Designing a nanobody against a clostridial CheW-like protein

The starting design is a 119-residue nanobody with no reliably modelled position on its target, a CheW-like domain-containing protein from an unclassified Clostridium. All structures and binding verdicts here are computed, with no experiment behind them.

Target sequence, possibly a single domain: MSESAAAEEKRLSVISVRCRDHTYLVPFNLIETIQTAPVVMPVPDSPEEVIGIAIHQGKTVPYLYLDAEEMEFQPVKCGILLKQRDGREIGMAVDEIGDLSEISHQALEEQSEGLKYQIWRELLL

Starting nanobody: EVQLLESGGGLVQPGGSLRLSCAASGRTAFIKSMAWFRQAPGKERELVSEILNDGSTDYADSVKGRFTISRDNSKNTLYLQMNSLKPEDTAVYYCNAKQLQIDSTADYWGQGTLVTVSS

Co-folded model of the target and the binder:
Amino acid sequence: MSESAAAEEKRLSVISVRCRDHTYLVPFNLIETIQTAPVVMPVPDSPEEVIGIAIHQGKTVPYLYLDAEEMEFQPVKCGILLKQRDGREIGMAVDEIGDLSEISHQALEEQSEGLKYQIWRELLL
Amino acid sequence: EVQLLESGGGLVQPGGSLRLSCAASGRTAFIKSMAWFRQAPGKERELVSEILNDGSTDYADSVKGRFTISRDNSKNTLYLQMNSLKPEDTAVYYCNAKQLQIDSTADYWGQGTLVTVSS
């Protein structure tokens, strides 16, 4: 084996989600749990991408929506709790949760370039 | 449901080696991680090593450099190579898998395999 296995294109597991008319790919390793109708409470004067907060295990968790332009609060149909390696949690509100699949790192990078909000470009890459 | 079956435990002298295996079967989709835990008599169960779906690994300080976790995805089998064994490594070793489920994360445990390190 002349070249290490680390030189091969690494396949990344993702779950597809739908937000309005668009489908996005969420890295499986970031997902702590998938949620049915999580209780998210709106917060006044929050950043555009933040639709509200929830309490999870005694901690406040912000919930964000991918590429929202004009945010009107609506009850969250589906949620995904994301947990970074440092333990910080962020909720993702989505309209539908799709299937597990595998993609290349390059495909995830291409998606990141199309995301509206910087927090998503950084988190989902 | 995920079923986990450990094997490879036994009696070994200090400085010896053992390799533990854990075969996973059933509905194995959406497993986020697999791990080895151990529990010595009178002590709490402790994490020994963990391997994530992306292949990254972590080890308890007490076993770093001596133990190596690995996974063969084609066989759905988790391994723990244990070298330079010490009497303090004596414990029942448990295989663990964490699986993503709707509104929860499920933990699955094997029944354990005994490792005894004695001179």
């Amino acid at each position: 084996m002349s070249e290490s296995a680390a030189a091969e294109e690494k396949r990344l597991s993702v779950i597809s989600v739908r937000c309005r008319d668009h489908t996005y790919l969420v890295p499986f390793n970031l997902i702590e749990t998938i949620q049915t109708a999580p209780v998210v409470m709106p917060v006044p004067d929050s950043p555009e991408e933040v639709i509200g907060i929830a309490i999870h295990q005694g901690k406040t968790v912000p919930y964000l929506y991918l590429d929202a332009e004009e945010m009107e609060f609506q009850p969250v149909k589906c949620g995904i709790l994301l947990k970074q390696r440092d333990g910080r949690e962020i909720g993702m509100a989505v309209d539908e949760i799709g299937d597990l699949s595998e993609i290349s790192h390059q495909a995830l990078e291409e998606q990141s370039e199309g995301l509206k909000y910087q927090i998503w470009r950084e988190l989902l890459l | 449901e995920v079923q986990l079956l450990e094997s490879g435990g036994g009696l070994v002298q200090p400085g010896g080696s053992l390799r533990l295996s854990c075969a996973a079967s059933g509905r194995t989709a959406f497993i986020k991680s697999m791990a080895w835990f151990r529990q010595a008599p009178g002590k709490e169960r402790e994490l020994v090593s963990e391997i994530l779906n992306d292949g990254s690994t972590d080890y308890a300080d007490s076993v770093k450099g001596r133990f190596t976790i690995s996974r063969d995805n084609s066989k759905n089998t988790l391994y723990l190579q244990m070298n330079s064994l010490k009497p303090e490594d004596t414990a029942v070793y448990y295989c663990n898998a964490k699986q993503l489920q709707i509104d929860s994360t499920a933990d699955y445990w094997g029944q354990g395999t005994l490792v005894t390190v004695s001179s």

Numbering runs sequentially along each chain, not by an antibody scheme. Every replacement is made in the binder, on the running best, which initially is the starting design.

Trial 1 replaces Phe30 in CDR1 and Asn53 in CDR2, neither with a known partner. Would you expect F30R/N53L to loosen the modelled hold on the target?

Prediction: Yes, it loosens. The variant also lacks a dependable placement, so contacts cannot explain why.

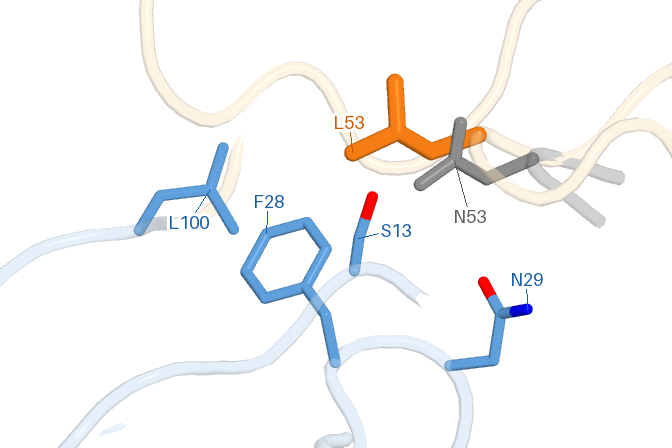
N53L near target Ser13, Phe28, Asn29 and Leu100, with the old side chain gray, the new one orange and target residues blue. Only one of the repeated predictions is pictured each time, with dashes for its possible hydrogen bonds; the text follows the consensus of the predictions, so the two can differ.

Trial 2 puts glutamine in place of CDR1's Ile31 and CDR3's Asp103, whose contacts are unknown. What is your verdict on I31Q/D103Q: tighter, looser or the same predicted binding?

Prediction: Looser. The binder's position remains uncertain, as does the cause.

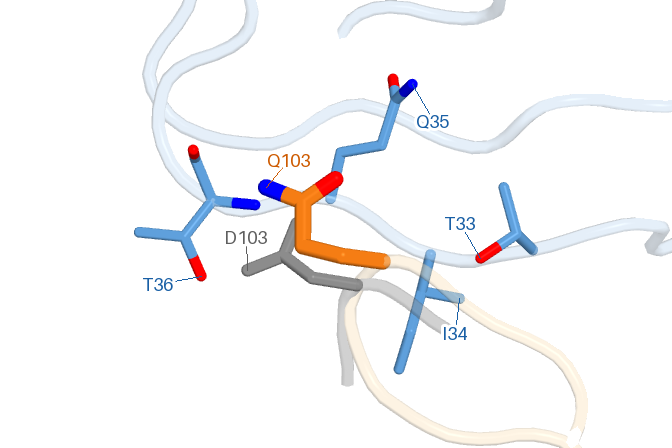
D103Q beside target Thr33, Ile34, Gln35 and Thr36.

Trial 3 changes Phe30 and Asp103 of the still unplaced binder. Does F30Q/D103H improve predicted binding?

Prediction: No, it binds worse. No trustworthy structure explains this, and the starting design stays.

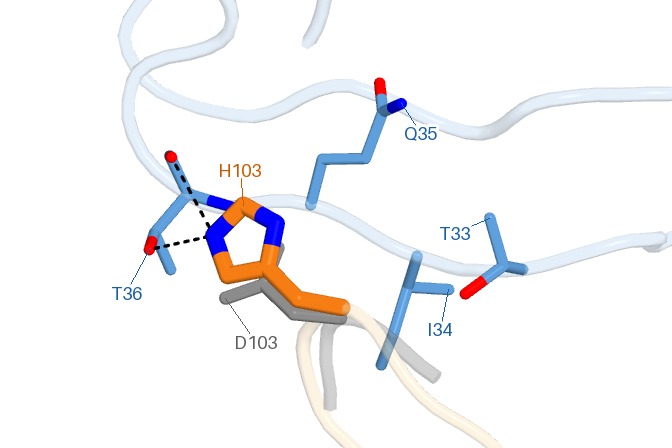
D103H beside target Thr33, Ile34, Gln35 and Thr36.

Trial 4 alters Ala29 in CDR1 and Thr105 in CDR3, neither with defined contacts. Which is predicted to bind more tightly, A29S/T105N or the running best?

Prediction: The variant, which becomes the running best. The binder now has a credible placement, with its Asn105 hydrogen-bonding to the backbone of target Glu32 and its Ser29 making no lasting contact. The amide may anchor CDR3 to this target strand, though neither replacement is tested alone.

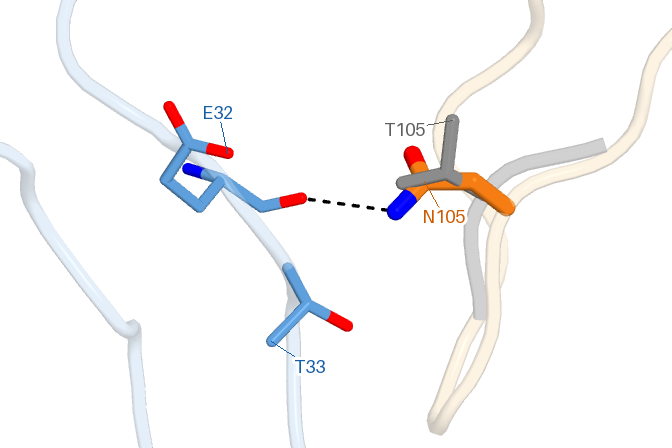
T105N beside target Glu32 and Thr33.

Trial 5 replaces CDR3's Ile102, which only grazes target Ile34 and Thr36. Does I102F retain less predicted affinity than the running best?

Prediction: No, it holds more, and is carried forward. Phe102 rests against target Ile34, Gln35, Thr36 and Ile97, while binder Phe30 gains contact with target Leu100. The larger ring probably covers hydrophobic strand surface that isoleucine scarcely reaches.

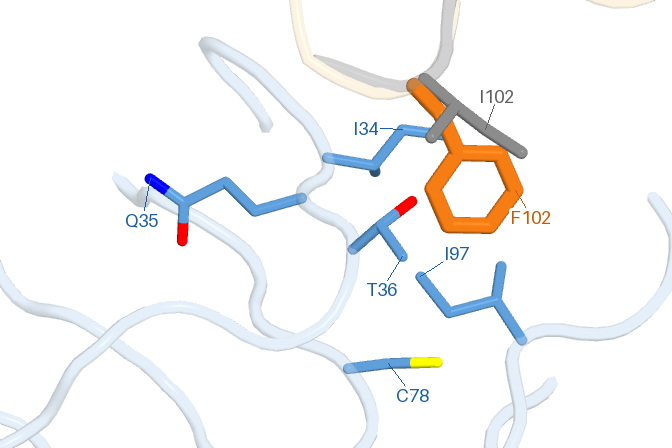
I102F among target Ile34, Gln35, Thr36, Cys78 and Ile97.

Trial 6 changes that well-packed Phe102 together with binder Ile31, which brushes target Phe28. Would you expect I31K/F102W to loosen the modelled hold?

Prediction: Yes, it loosens greatly, and the pair is dropped. The binder loses its settled position. Tryptophan may be too bulky, or lysine's charge unwelcome beside an aromatic ring; the trial cannot separate these.

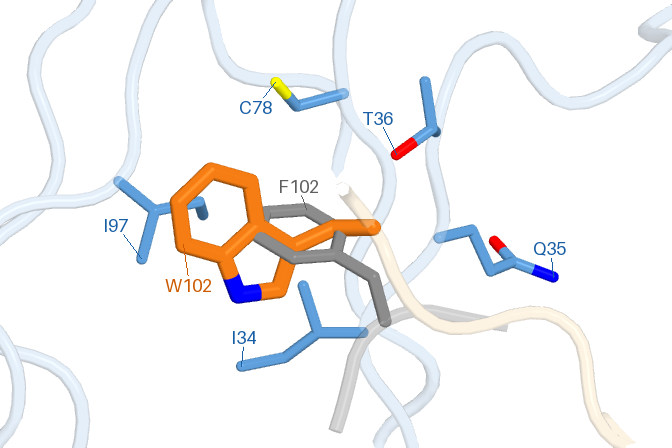
F102W among target Ile34, Gln35, Thr36, Cys78 and Ile97.

Trial 7 concerns CDR1, where Phe30 touches target Ile15 and Leu100, and Lys32 lies against target Phe28 while hydrogen-bonding to the backbone of target Ile31. Is predicted binding with F30W/K32M tighter, looser or the same?

Prediction: Tighter, and both are kept. Trp30 spreads across target Ile15, Phe28, Ile34, Ile97 and Leu100. Met32 gives up the hydrogen bond and meets target Phe28 and Glu32. Broader nonpolar packing plausibly explains the pair's gain.

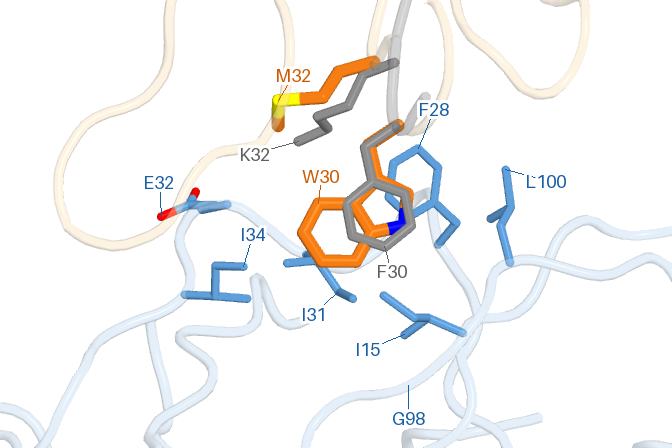
F30W/K32M with target residues including Ile15, Phe28, Glu32, Ile34 and Leu100.

Trial 8 replaces Ser56 in CDR2 and Asp107 in CDR3, neither consistently touching the target. Does S56I/D107N make the modelled binding better?

Prediction: No, it stays about the same, and the running best stands. The new residues also fail to engage the target, which probably explains it.

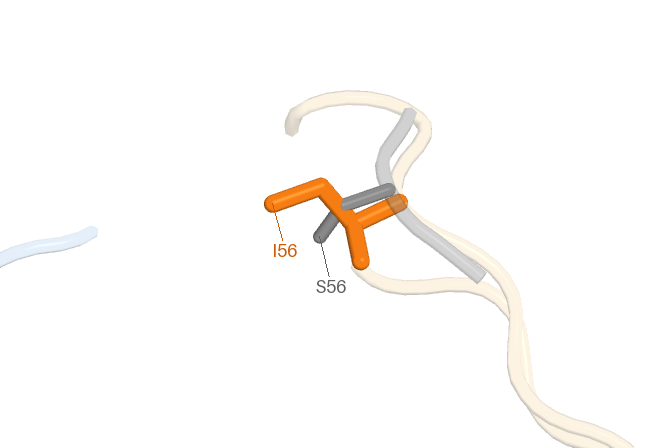
S56I, with no target residue close enough to draw.

Trial 9 changes four binder residues. Ile31 brushes target Phe28, Asn53 leans on target Phe28 and Asn29, and Asp54 in CDR2 hydrogen-bonds to that same Asn29. Asp103 pairs backbones with target Ile34 and hydrogen-bonds to both backbone and side chain of target Thr36. Which is predicted to bind more tightly, I31F/N53L/D54N/D103F or the running best?

Prediction: The running best, by a wide margin. The variant can no longer be placed reliably. Losing polar anchors is a plausible cause, but no single replacement can be blamed.

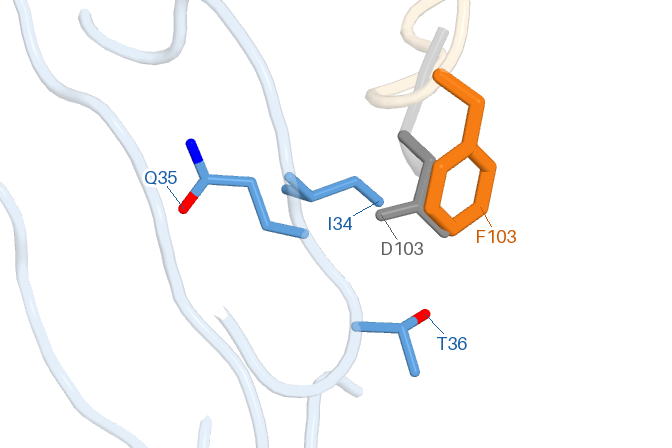
D103F, laid onto the earlier design's pose, beside target Ile34, Gln35 and Thr36.

Trial 10 replaces CDR3's Lys98, which has no regular target partner. Does K98L retain less predicted affinity than the running best?

Prediction: No, it retains about the same, and is not adopted. Leucine finds no partner either, suggesting that this charge matters little to the interface.

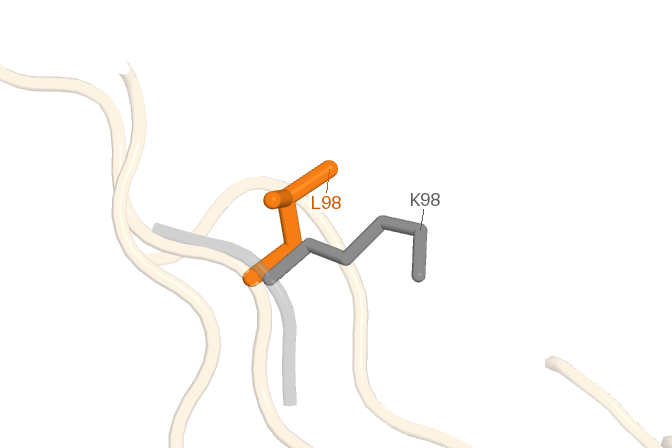
K98L, with no target residue near enough to show.

Trial 11 alters binder Asp54, hydrogen-bonded to target Asn29, and binder Phe102, seated on target Ile34, Gln35 and Ile97. Would you expect D54Y/F102Y to loosen the modelled hold?

Prediction: Yes, it loosens, so neither is kept. Tyr54 touches target Asn29 without hydrogen-bonding, while Tyr102 keeps the same neighbours. The lost bond is the likelier cost, although the replacements are not separated.

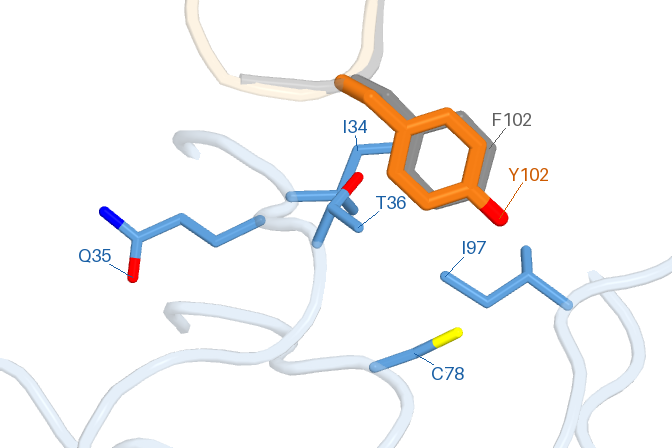
F102Y among target Ile34, Gln35, Thr36, Cys78 and Ile97.

Trial 12 replaces Leu52 and Asp58 in CDR2 and Ser104 and Asp107 in CDR3, all without persistent target contacts. What is your verdict on L52K/D58S/S104G/D107N: tighter, looser or the same predicted binding?

Prediction: Tighter, and all four carry forward. Only Gly104 reaches the target, just skimming its Ile34, so contacts explain little. Glycine's flexibility or the more positive overall charge might contribute.

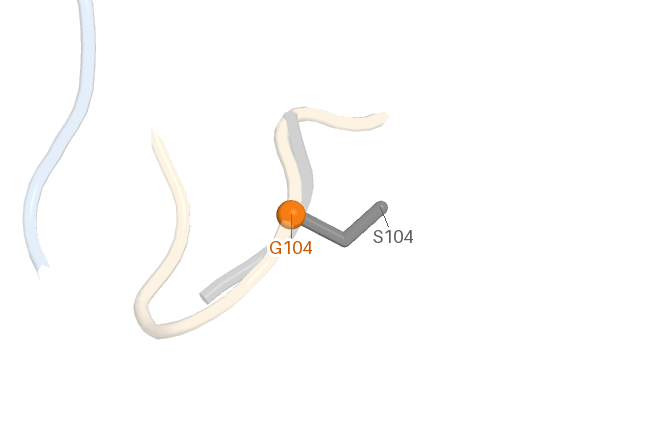
S104G, with no target residue close enough to draw.

Trial 13 lengthens binder Asp103, which pairs backbones with target Ile34, nestles against target Gln35 and Thr36, and hydrogen-bonds to that threonine's backbone and side chain. Does D103E improve predicted binding?

Prediction: No, it binds worse, and aspartate stays. Glu103 keeps the bonds to the target backbone and the contact with Gln35, but loses the packing and side-chain bond with Thr36. Since charge is unchanged, the extra length probably spoils the fit.

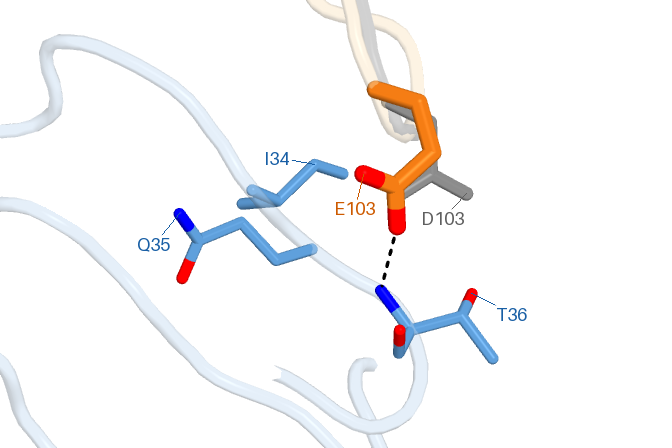
D103E beside target Ile34, Gln35 and Thr36.

Trial 14 replaces binder Trp30, now resting on target Ile15, Ile34 and Ile97. Does W30M retain less predicted affinity than the running best?

Prediction: No, it retains about the same, and Trp30 stays. Met30 contacts target Ile15, Phe28 and Leu100, while binder Met32 loses touch with target Phe28. This hydrophobic patch seems to accept several arrangements.

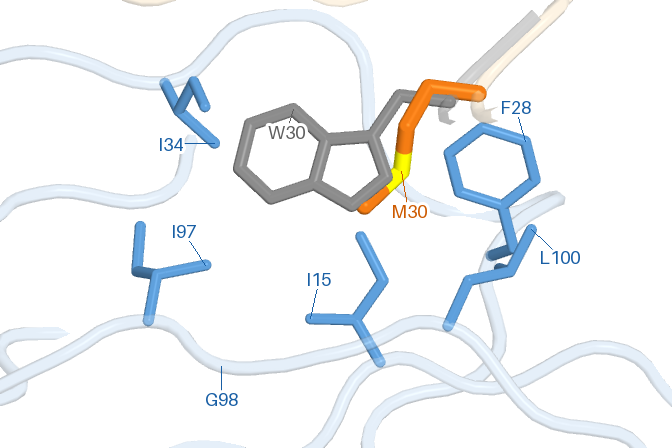
W30M with target residues including Ile15, Phe28, Ile34, Ile97 and Leu100.

Trial 15 changes the same Trp30 along with binder Phe102, which lies against target Ile34, Gln35, Cys78 and Ile97. Would you expect W30Y/F102Y to loosen the modelled hold?

Prediction: No, the hold is essentially unchanged, and the running best stands. Tyr30 touches target Ile15 and Leu100 and hydrogen-bonds to the target backbone at Gly98 and Leu100. Tyr102 lacks the contact with target Cys78, and binder Asn53 loses a hydrogen bond to target Ser13. Gains and losses may cancel.

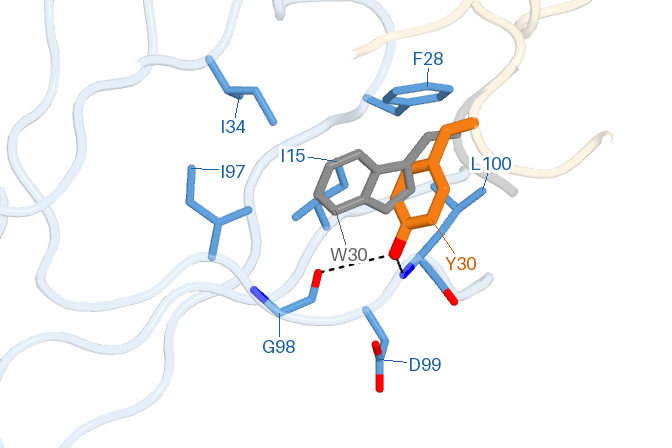
W30Y with target residues including Ile15, Ile34, Ile97, Gly98 and Leu100.

The best design overall comes from trial 12 and carries A29S/F30W/K32M/L52K/D58S/I102F/S104G/T105N/D107N. It has a confidently modelled interface and is predicted to bind far better than the start.

Final sequence: EVQLLESGGGLVQPGGSLRLSCAASGRTSWIMSMAWFRQAPGKERELVSEIKNDGSTSYADSVKGRFTISRDNSKNTLYLQMNSLKPEDTAVYYCNAKQLQFDGNANYWGQGTLVTVSS

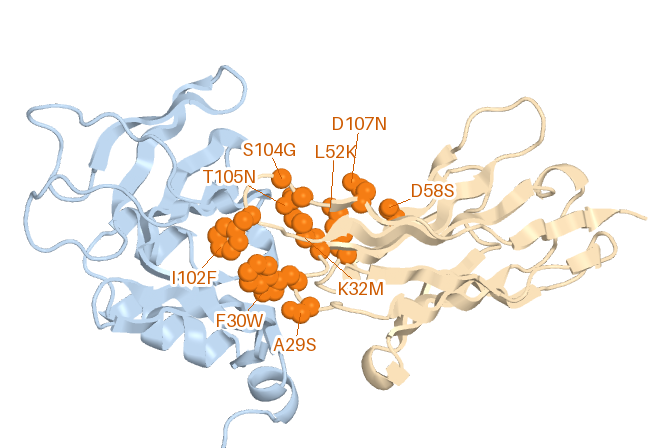
The final complex, with the target pale blue, the binder pale orange and side chains that differ from the start as orange spheres.

The predictions favor a binder that covers the target's hydrophobic surface and hydrogen-bonds along its strand from Glu32 to Thr36. For packing, binder position 102 does better with phenylalanine than isoleucine, and position 30 suits a large, mostly nonpolar side chain: tryptophan, methionine or, tested alongside F102Y, tyrosine. Binder Met32, Asn53 and Leu100 gather around target Phe28, with Asn53 also bonding to target Ser13. Along the strand, the favored binder residues are short and polar, Asp103 and Asn105, with Gly104 between them in the best design.

The predictions argue against lengthening binder Asp103. Less certainly, because these came in combinations, they disfavor other replacements there, tryptophan at 102, tyrosine at 54, leucine at 53, arginine or glutamine at 30, and glutamine, lysine or phenylalanine at 31. Hydrophobic side chains at binder positions 56 and 98, outside the interface, bring no predicted gain.